Engineer: The target is a heavy-metal-associated domain-containing protein from Pseudomonadota: MDGFEHVRAVATCVRVVHHLRGRIRLKLAETGPELPRPSETQVRHLHRVIEAAEGVRSIRLNLLARSCTVEYDPAVIPMDAWTDFLAGTGSEAAGILEDILRAKYREIVHAQLR

The starting antibody Fv, numbered sequentially along its heavy (H:) and light (L:) chains, is: VH: QVQLQQSGADLVRPGASVKLSCTASGFIFIDDDMHWVKQRPEQGLEWIGRIEIGDGETKYAPKFQDKATLTADTSSNTAYLQLSSLTSEDTAVYYCGRSAENGSWGQGTTLTVSS VL: DIVMTQSQKLMSTSVGDRVSITCKASQIIDNDVAWYQQKPGQSPKPLIYLASRHFTGVPDRFTGSGSGTDFTLTINNVQSDDLADYFCLQTYRTPYTFGAGTKLELK

Modelled complex:
């Protein structure tokens, strides 16, 4: 199992709070005993992947709110890509974002194994 | 600079409703959650609830579920706390506050419910 | 609801001292604790979040520690400006709940 499936698992716990063209805020659902929190390592990896991803201009974490705000280039990452990817919809737009994230995930994880 | 400016002190009669305001500046309003807190000397600090500004989703403490309504107006960067069926137990200072690492609280609004 | 207990209601200290204020949760809450300072007539001022992280602009002499159920706010080299009420807050699960507060006064 490659580690990117852990990104998909975290994505199922993520909600879109608001989405303007080129700016999206994502928030983790409040967890309890039955819905485990992502590990700090998973969150750090995801943060680095998104921050380094092609088309992402910035990512701003808010640890208190368990949220992040991503500014991105809509010409590179279509606006629909975010909502489709998070929903697990197999659209062409979701595929663009998934390919971008997979490419950076492998790069970052391999650098850390050294 | 981050600021949360709350509405001024209010004196109201029992049974009425009131709507307290909290106007934000110095940050992107829809990127935050707004929390409301009640403070009385003998009861301490009590969390009323929060609103996620971007989608309007709310969560309330059970004791305030039928007392408080949280709303926000993104065009004016203002969050509101509406309190209904006022009694003397609602006499308190009410604060708004944001969940952020550079977070702040508003200056507080004193509400007095007097017969 | 999660109860946050500050067993010390009043603590006396002197300028330059080291003071530790404690807070105990009624269940395990990981590190989801914040600390606030409040002076008479003012709104609470944030100090510490996630048990040990500083809010922006908080002096290094304030430190937070603990995890699970037992949490401590430590003030090193107490200044006269630090005389205030101090509250813990759990943010683990709604409804969020505050401790009753600890008043720090000068001897």
């Amino acid at each position: 199992m490659d580690g990117f499936e852990h990104v998909r698992a975290v994505a199922t716990c993520v909600r879109v709070v608001h989405h303007l063209r080129g700016r999206i805020r994502l928030k983790l659902a409040e967890t309890g005993p039955e819905l485990p929190r992502p590990s700090e390592t998973q969150v750090r990896h995801l943060h680095r992947v998104i921050e380094a991803a092609e088309g992402v201009r910035s990512i701003r974490l808010n640890l208190l709110a368990r949220s992040c705000t991503v500014e991105y280039d809509p010409a590179v990452i279509p606006m629909d890509a975010w909502t489709d990817f998070l929903a697990g919809t197999g659209s062409e737009a979701a595929g663009i974002l998934e390919d971008i994230l997979r490419a950076k995930y492998r790069e970052i994880v391999h650098a850390q194994l050294r | 600079q981050v600021q949360l400016q709350q509405s001024g002190a209010d004196l109201v009669r029992p049974g009425a409703s009131v709507k307290l305001s909290c106007t934000a500046s110095g940050f992107i309003f829809i990127d935050d959650d707004m929390h409301w807190v009640k403070q009385r000397p003998e009861q301490g600090l009590e969390w009323i609830g929060r609103i996620e500004i971007g989608d309007g989703e709310t969560k309330y403490a059970p004791k305030f579920q039928d007392k408080a309504t949280l709303t926000a107006d993104t065009s004016s960067n203002t969050a509101y706390l509406q309190l209904s069926s006022l009694t003397s137990e609602d006499t308190a200072v009410y604060y708004c506050g944001r969940s952020a690492e550079n977070g702040s609280w508003g200056q507080g609004t004193t509400l007095t419910v007097s017969s | 609801d999660i109860v946050m207990t500050q067993s010390q209601k009043l603590m006396s200290t002197s300028v330059g001292d080291r003071v530790s204020i404690t807070c105990k949760a009624s269940q395990i809450i990981d590190n989801d604790v914040a600390w606030y300072q409040q002076k008479p007539g003012q709104s609470p001022k944030p100090l510490i979040y996630l048990a040990s992280r500083h809010f922006t602009g908080v002096p290094d002499r304030f430190t937070g520690s603990g995890s699970g159920t037992d949490f401590t706010l430590t003030i090193n080299n107490v200044q006269s400006d630090d005389l205030a009420d101090y509250f813990c807050l759990q943010t683990y699960r709604t409804p969020y709940t505050f401790g009753a507060g600890t008043k720090l006064e000068l001897k």

Analyst: All structures and binding effects here are computational predictions, not measurements.

Engineer: The first round changes H:glycine 54 to aspartate and L:aspartate 30 to glutamine. H:Gly54 grazes target Val17 and His18, while L:Asp30 salt-bridges target Arg37. Would you estimate that binding strengthens, weakens or holds?

Analyst: It weakens greatly, by this estimate, and no reliable pose emerges. Crowding at H:54 or the lost charge pair could be responsible.

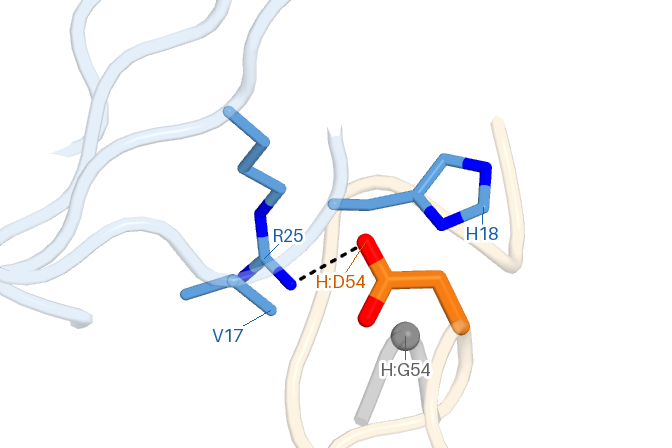
H:Glycine 54 to aspartate near target Val17, His18 and Arg25, with the old residue gray, the new orange and the target blue. The close-ups each come from a single predicted structure, whose polar contacts are dashed; some don't hold up in repeat predictions, and the text doesn't count them.

Engineer: H:Asp32 has a backbone hydrogen bond with target Arg25. What affinity change is expected from H:aspartate 32 to glutamate?

Analyst: A predicted increase, making this the best design so far. H:Glu32 salt-bridges target Arg60, probably because its extra methylene extends the carboxylate's reach.

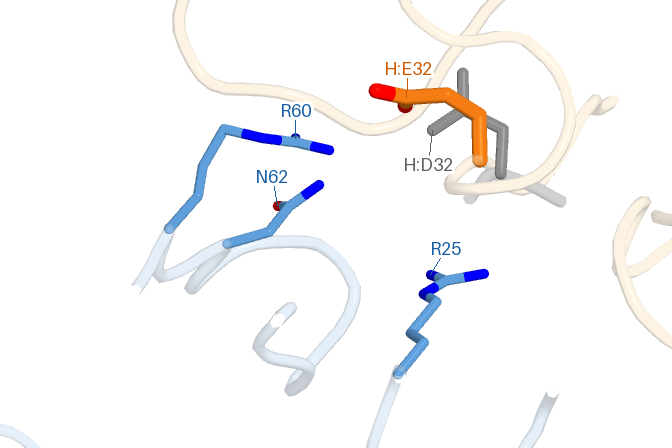
H:Aspartate 32 to glutamate, with target Arg25, Arg60 and Asn62.

Engineer: H:Asp33 salt-bridges target Arg25 and Lys27, and L:Arg53 pairs with target Glu40. Is H:aspartate 33 to serine with L:arginine 53 to tyrosine enhancing, neutral or detrimental?

Analyst: Strongly detrimental to predicted affinity. H:Ser33 only brushes the two basic residues, and L:Tyr53 finds no lasting partner. H:Glu52 shifts from target Arg15 to Arg25, apparently without making up for the lost salt bridges.

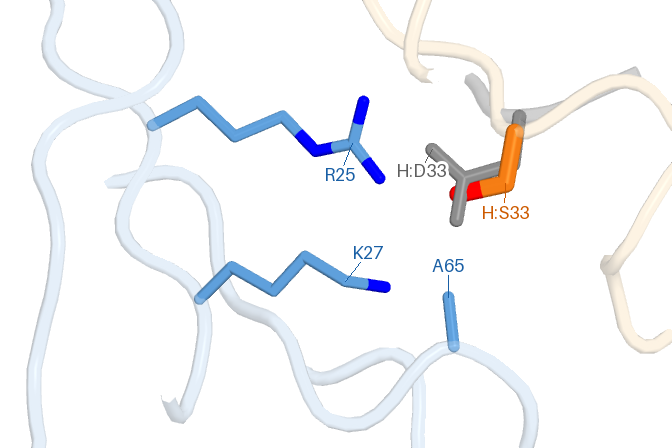
H:Aspartate 33 to serine, with target Arg25, Lys27 and Ala65.

Engineer: L:Tyr49 rests against target Leu64, and L:Tyr92 against target Arg37. Changing L:tyrosine 49 to phenylalanine and L:tyrosine 92 to leucine would impair recognition. True?

Analyst: Not true; predicted recognition stays steady, so neither is kept. Framework residue L:Phe49 preserves the packing, suggesting the hydroxyl is dispensable. L:Leu92 makes only glancing contacts.

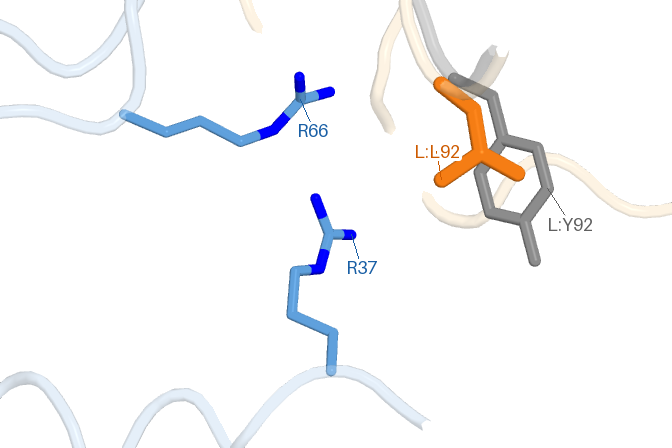
L:Tyrosine 92 to leucine, with target Arg37 and Arg66.

Engineer: What is the net effect of H:glycine 54 to glutamate alone, at that light contact with target Val17 and His18?

Analyst: A large predicted loss. H:Glu54 packs against target His18 and salt-bridges Arg23, but H:Ile30 and H:Asp55 lose their packing on His18 and Val17. CDR-H2 may need glycine's small size or backbone flexibility here.

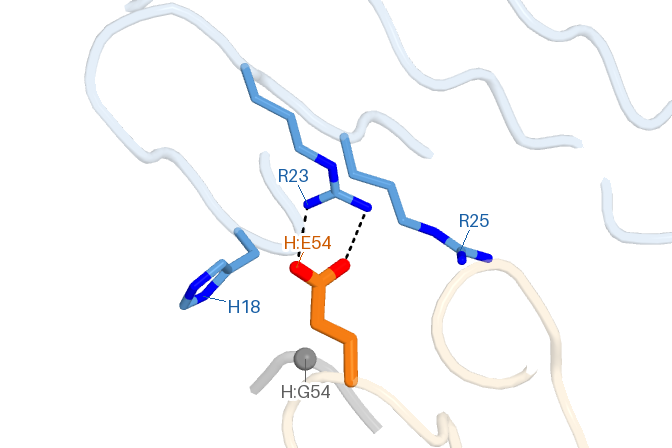
H:Glycine 54 to glutamate, with target His18, Arg23 and Arg25.

Engineer: H:Arg50 sits near target Arg15 and Lys27, and H:Ser99 has a backbone hydrogen bond with target Asn62. For tighter binding, is H:arginine 50 to leucine with H:serine 99 to glutamine worth synthesizing?

Analyst: Likely yes; predicted binding improves, and it becomes the best design so far. H:Leu50 makes no persistent contact but removes a positive charge from positive surroundings. H:Gln99 keeps the hydrogen bond and adds packing on target Leu64. Either could explain the gain.

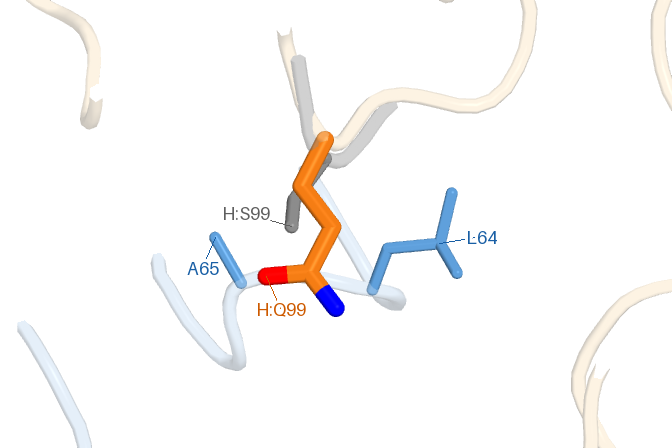
H:Serine 99 to glutamine, with target Leu64 and Ala65.

Engineer: What is your estimate for H:aspartate 33 to tryptophan with H:alanine 100 to serine? The aspartate bridges target Arg25 and Lys27; the alanine skims target Asn62 and Leu64.

Analyst: Predicted binding weakens sharply. H:Trp33 lies against target Lys27, Leu64 and Ala65, while H:Gln99 loses its Leu64 packing. H:Ser100 remains peripheral. Bulk seems a poor substitute for charge, though the changes aren't separated.

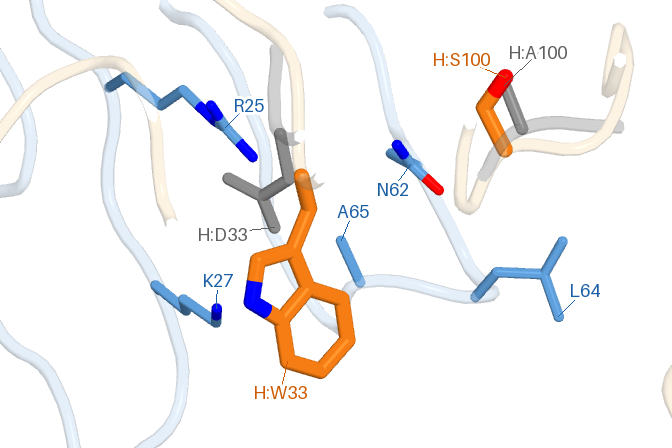
H:Aspartate 33 to tryptophan and H:alanine 100 to serine, with target Arg25, Lys27, Asn62, Leu64 and Ala65.

Engineer: What affinity change is expected from H:aspartate 33 to glycine alone, at those same two salt bridges?

Analyst: A predicted decrease. H:Gly33 hardly reaches target Arg25, and H:Glu52 again trades Arg15 for Arg25. This isolates the aspartate's value, which probably lies in pairing with two positive charges at once.

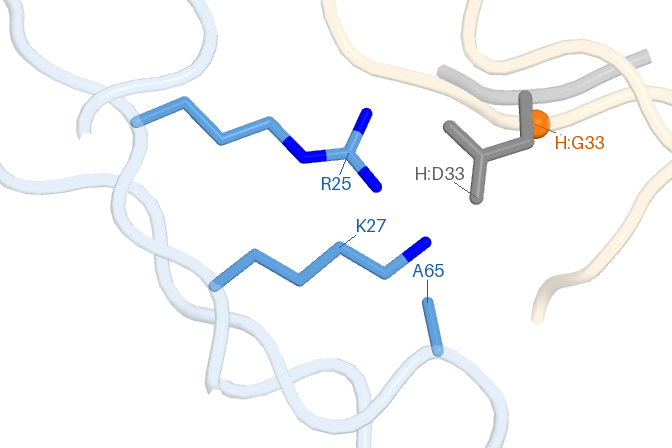
H:Aspartate 33 to glycine, with target Arg25, Lys27 and Ala65.

Engineer: L:Arg53 salt-bridges target Glu40 near Arg44, and L:Tyr96 grazes target Arg66. How would you classify L:arginine 53 to asparagine with L:tyrosine 96 to histidine?

Analyst: Neutral in the prediction, so they aren't adopted. Neither new residue holds a target contact. Relief from Arg44's repulsion may offset the lost salt bridge.

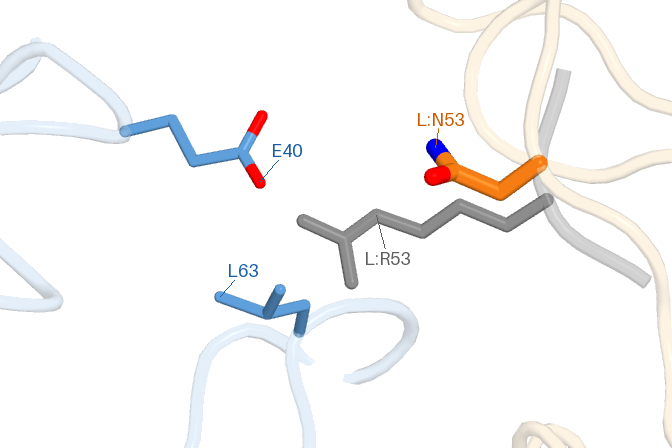
L:Arginine 53 to asparagine, with target Glu40 and Leu63.

Engineer: L:Tyr92 packs against target Arg37, and L:Arg93 brushes target Glu30. Would L:tyrosine 92 to isoleucine with L:arginine 93 to glutamate impair recognition?

Analyst: No, predicted recognition holds, and the best design so far stands. L:Ile92 just reaches target Arg66, and L:Glu93 has no regular partner. These CDR-L3 side chains appear to contribute little.

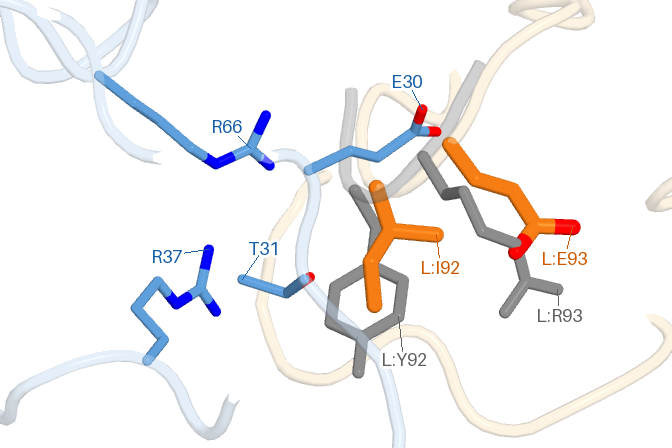
L:Tyrosine 92 to isoleucine and L:arginine 93 to glutamate, with target Glu30, Thr31, Arg37 and Arg66.

Engineer: H:Asp55 salt-bridges target Arg15 and packs on Val17; H:Gln99 contacts target Asn62 and Leu64. What is the net effect of H:aspartate 55 to asparagine with H:glutamine 99 to leucine?

Analyst: A predicted net gain, and both carry forward. H:Asn55 gives up the salt bridge but hydrogen-bonds to Val17's backbone, still packing there. H:Leu99 keeps both contacts, and a nonpolar side chain plausibly suits Leu64 better. Their separate contributions are unknown.

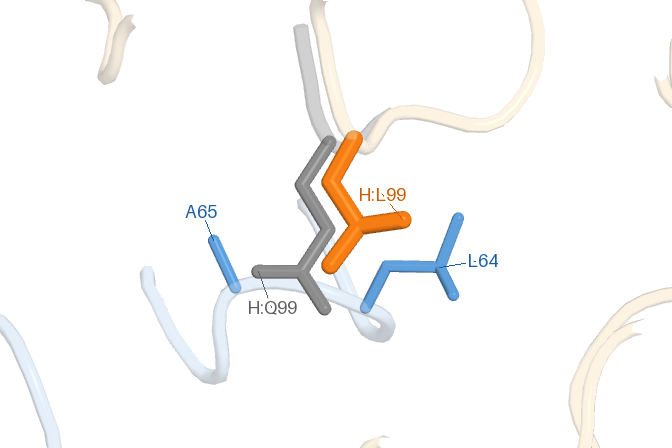
H:Glutamine 99 to leucine, with target Leu64 and Ala65.

Engineer: Is H:aspartate 33 to arginine with L:threonine 91 to aspartate worth making? The former pairs with target Arg25 and Lys27; the latter has a backbone hydrogen bond with target Arg66.

Analyst: No, predicted binding is far worse, with no dependable pose. Arginine would probably repel the aspartate's former partners, though L:Asp91 may also contribute.

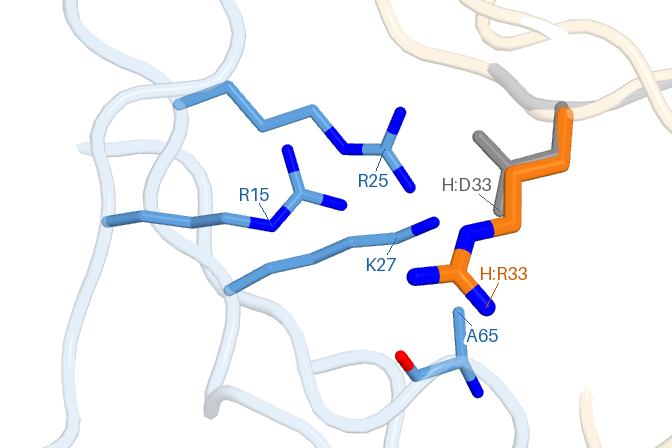
H:Aspartate 33 to arginine, overlaid on the earlier design's pose, with target Arg15, Arg25, Lys27 and Ala65.

Engineer: H:Asp31 salt-bridges target Arg23 and has a backbone hydrogen bond with Arg25. L:Tyr92 packs on target Arg37, with backbone hydrogen bonds to Arg37 and Arg66. What is your estimate for H:aspartate 31 to tyrosine with L:tyrosine 92 to glutamate?

Analyst: Binding weakens, by this estimate. H:Tyr31 keeps the backbone bond, hydrogen-bonds to Arg23 and packs against it and target Thr69. L:Glu92 salt-bridges Arg37 instead of its earlier contacts. Losing the charge opposite Arg23 is a plausible cause.

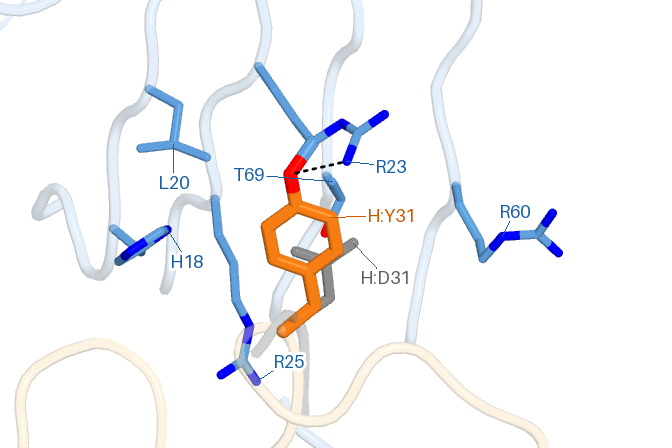
H:Aspartate 31 to tyrosine, with target His18, Leu20, Arg23, Arg25, Arg60 and Thr69.

Engineer: What is expected from L:tyrosine 92 to glutamate, at that same arginine pair, with L:threonine 94 to lysine? The threonine hydrogen-bonds to target Glu30.

Analyst: No predicted affinity change to speak of, so neither stays. L:Glu92 again bridges Arg37. L:Lys94 pairs with Glu30, but H:Lys59 loses that partner, suggesting an even trade. This points toward H:Tyr31 as the previous round's problem, without proving it.

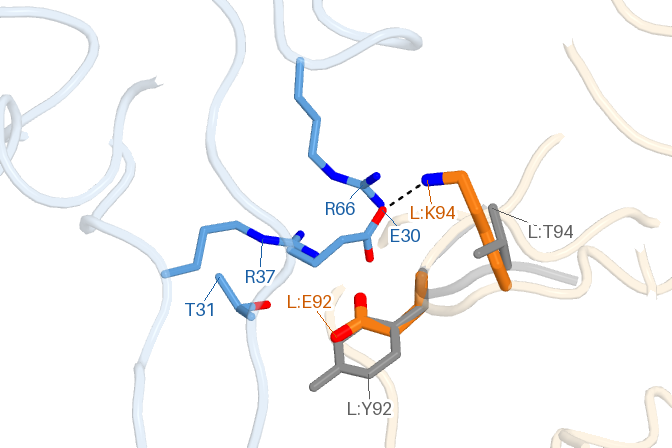
L:Tyrosine 92 to glutamate and L:threonine 94 to lysine, with target Glu30, Thr31, Arg37 and Arg66.

Engineer: How would you classify H:aspartate 33 to lysine with L:phenylalanine 55 to valine? The aspartate bridges target Arg25 and Lys27; the phenylalanine covers target Leu64.

Analyst: Highly detrimental in the prediction, leaving no credible pose. Charge reversal probably brings repulsion, and the smaller valine may also cover Leu64 less well.

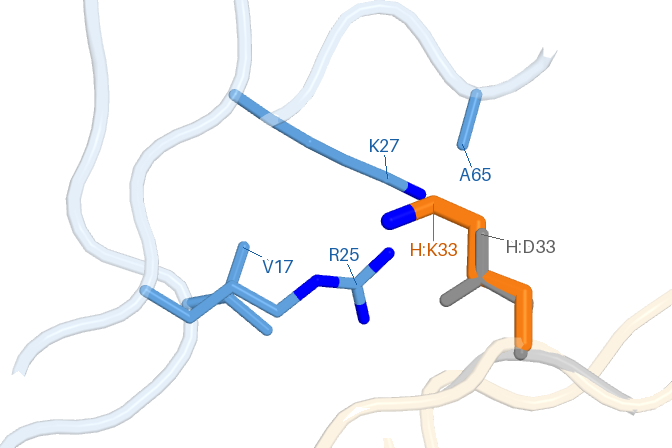
H:Aspartate 33 to lysine, overlaid on the earlier design's pose, with target Val17, Arg25, Lys27 and Ala65.

Engineer: Which design is best overall?

Analyst: The one carrying H:Glu32, H:Leu50, H:Asn55 and H:Leu99, confidently modelled and predicted to bind far better than the start: VH: QVQLQQSGADLVRPGASVKLSCTASGFIFIDEDMHWVKQRPEQGLEWIGLIEIGNGETKYAPKFQDKATLTADTSSNTAYLQLSSLTSEDTAVYYCGRLAENGSWGQGTTLTVSS VL: DIVMTQSQKLMSTSVGDRVSITCKASQIIDNDVAWYQQKPGQSPKPLIYLASRHFTGVPDRFTGSGSGTDFTLTINNVQSDDLADYFCLQTYRTPYTFGAGTKLELK

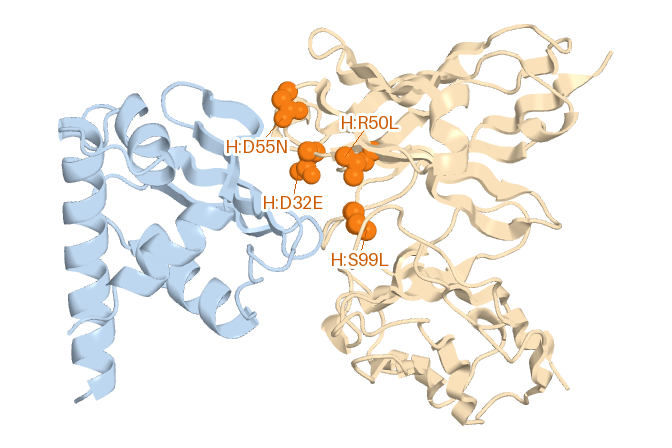
The final complex, target pale blue and binder pale orange, with side chains differing from the start as orange spheres.

Engineer: What does this target want from a binder?

Analyst: The predictions favor acids facing its basic strands: H:Asp31 at target Arg23, H:Glu32 at Arg60, H:Glu52 at Arg15 and Lys27, and especially H:Asp33 at Arg25 and Lys27. L:Asp30 and L:Asp32 likewise meet target Arg37, the latter also reaching Arg66.

They also favor nonpolar cover for target Leu63 and Leu64, supplied by L:Leu50, L:Tyr49, L:Phe55 and H:Leu99, and a hydrogen-bonding amide at H:55 beside target Val17. L:53 and L:92 appear tolerant. They argue against replacing H:Asp33, putting an acid in place of H:Gly54, and probably keeping a positive charge at H:50.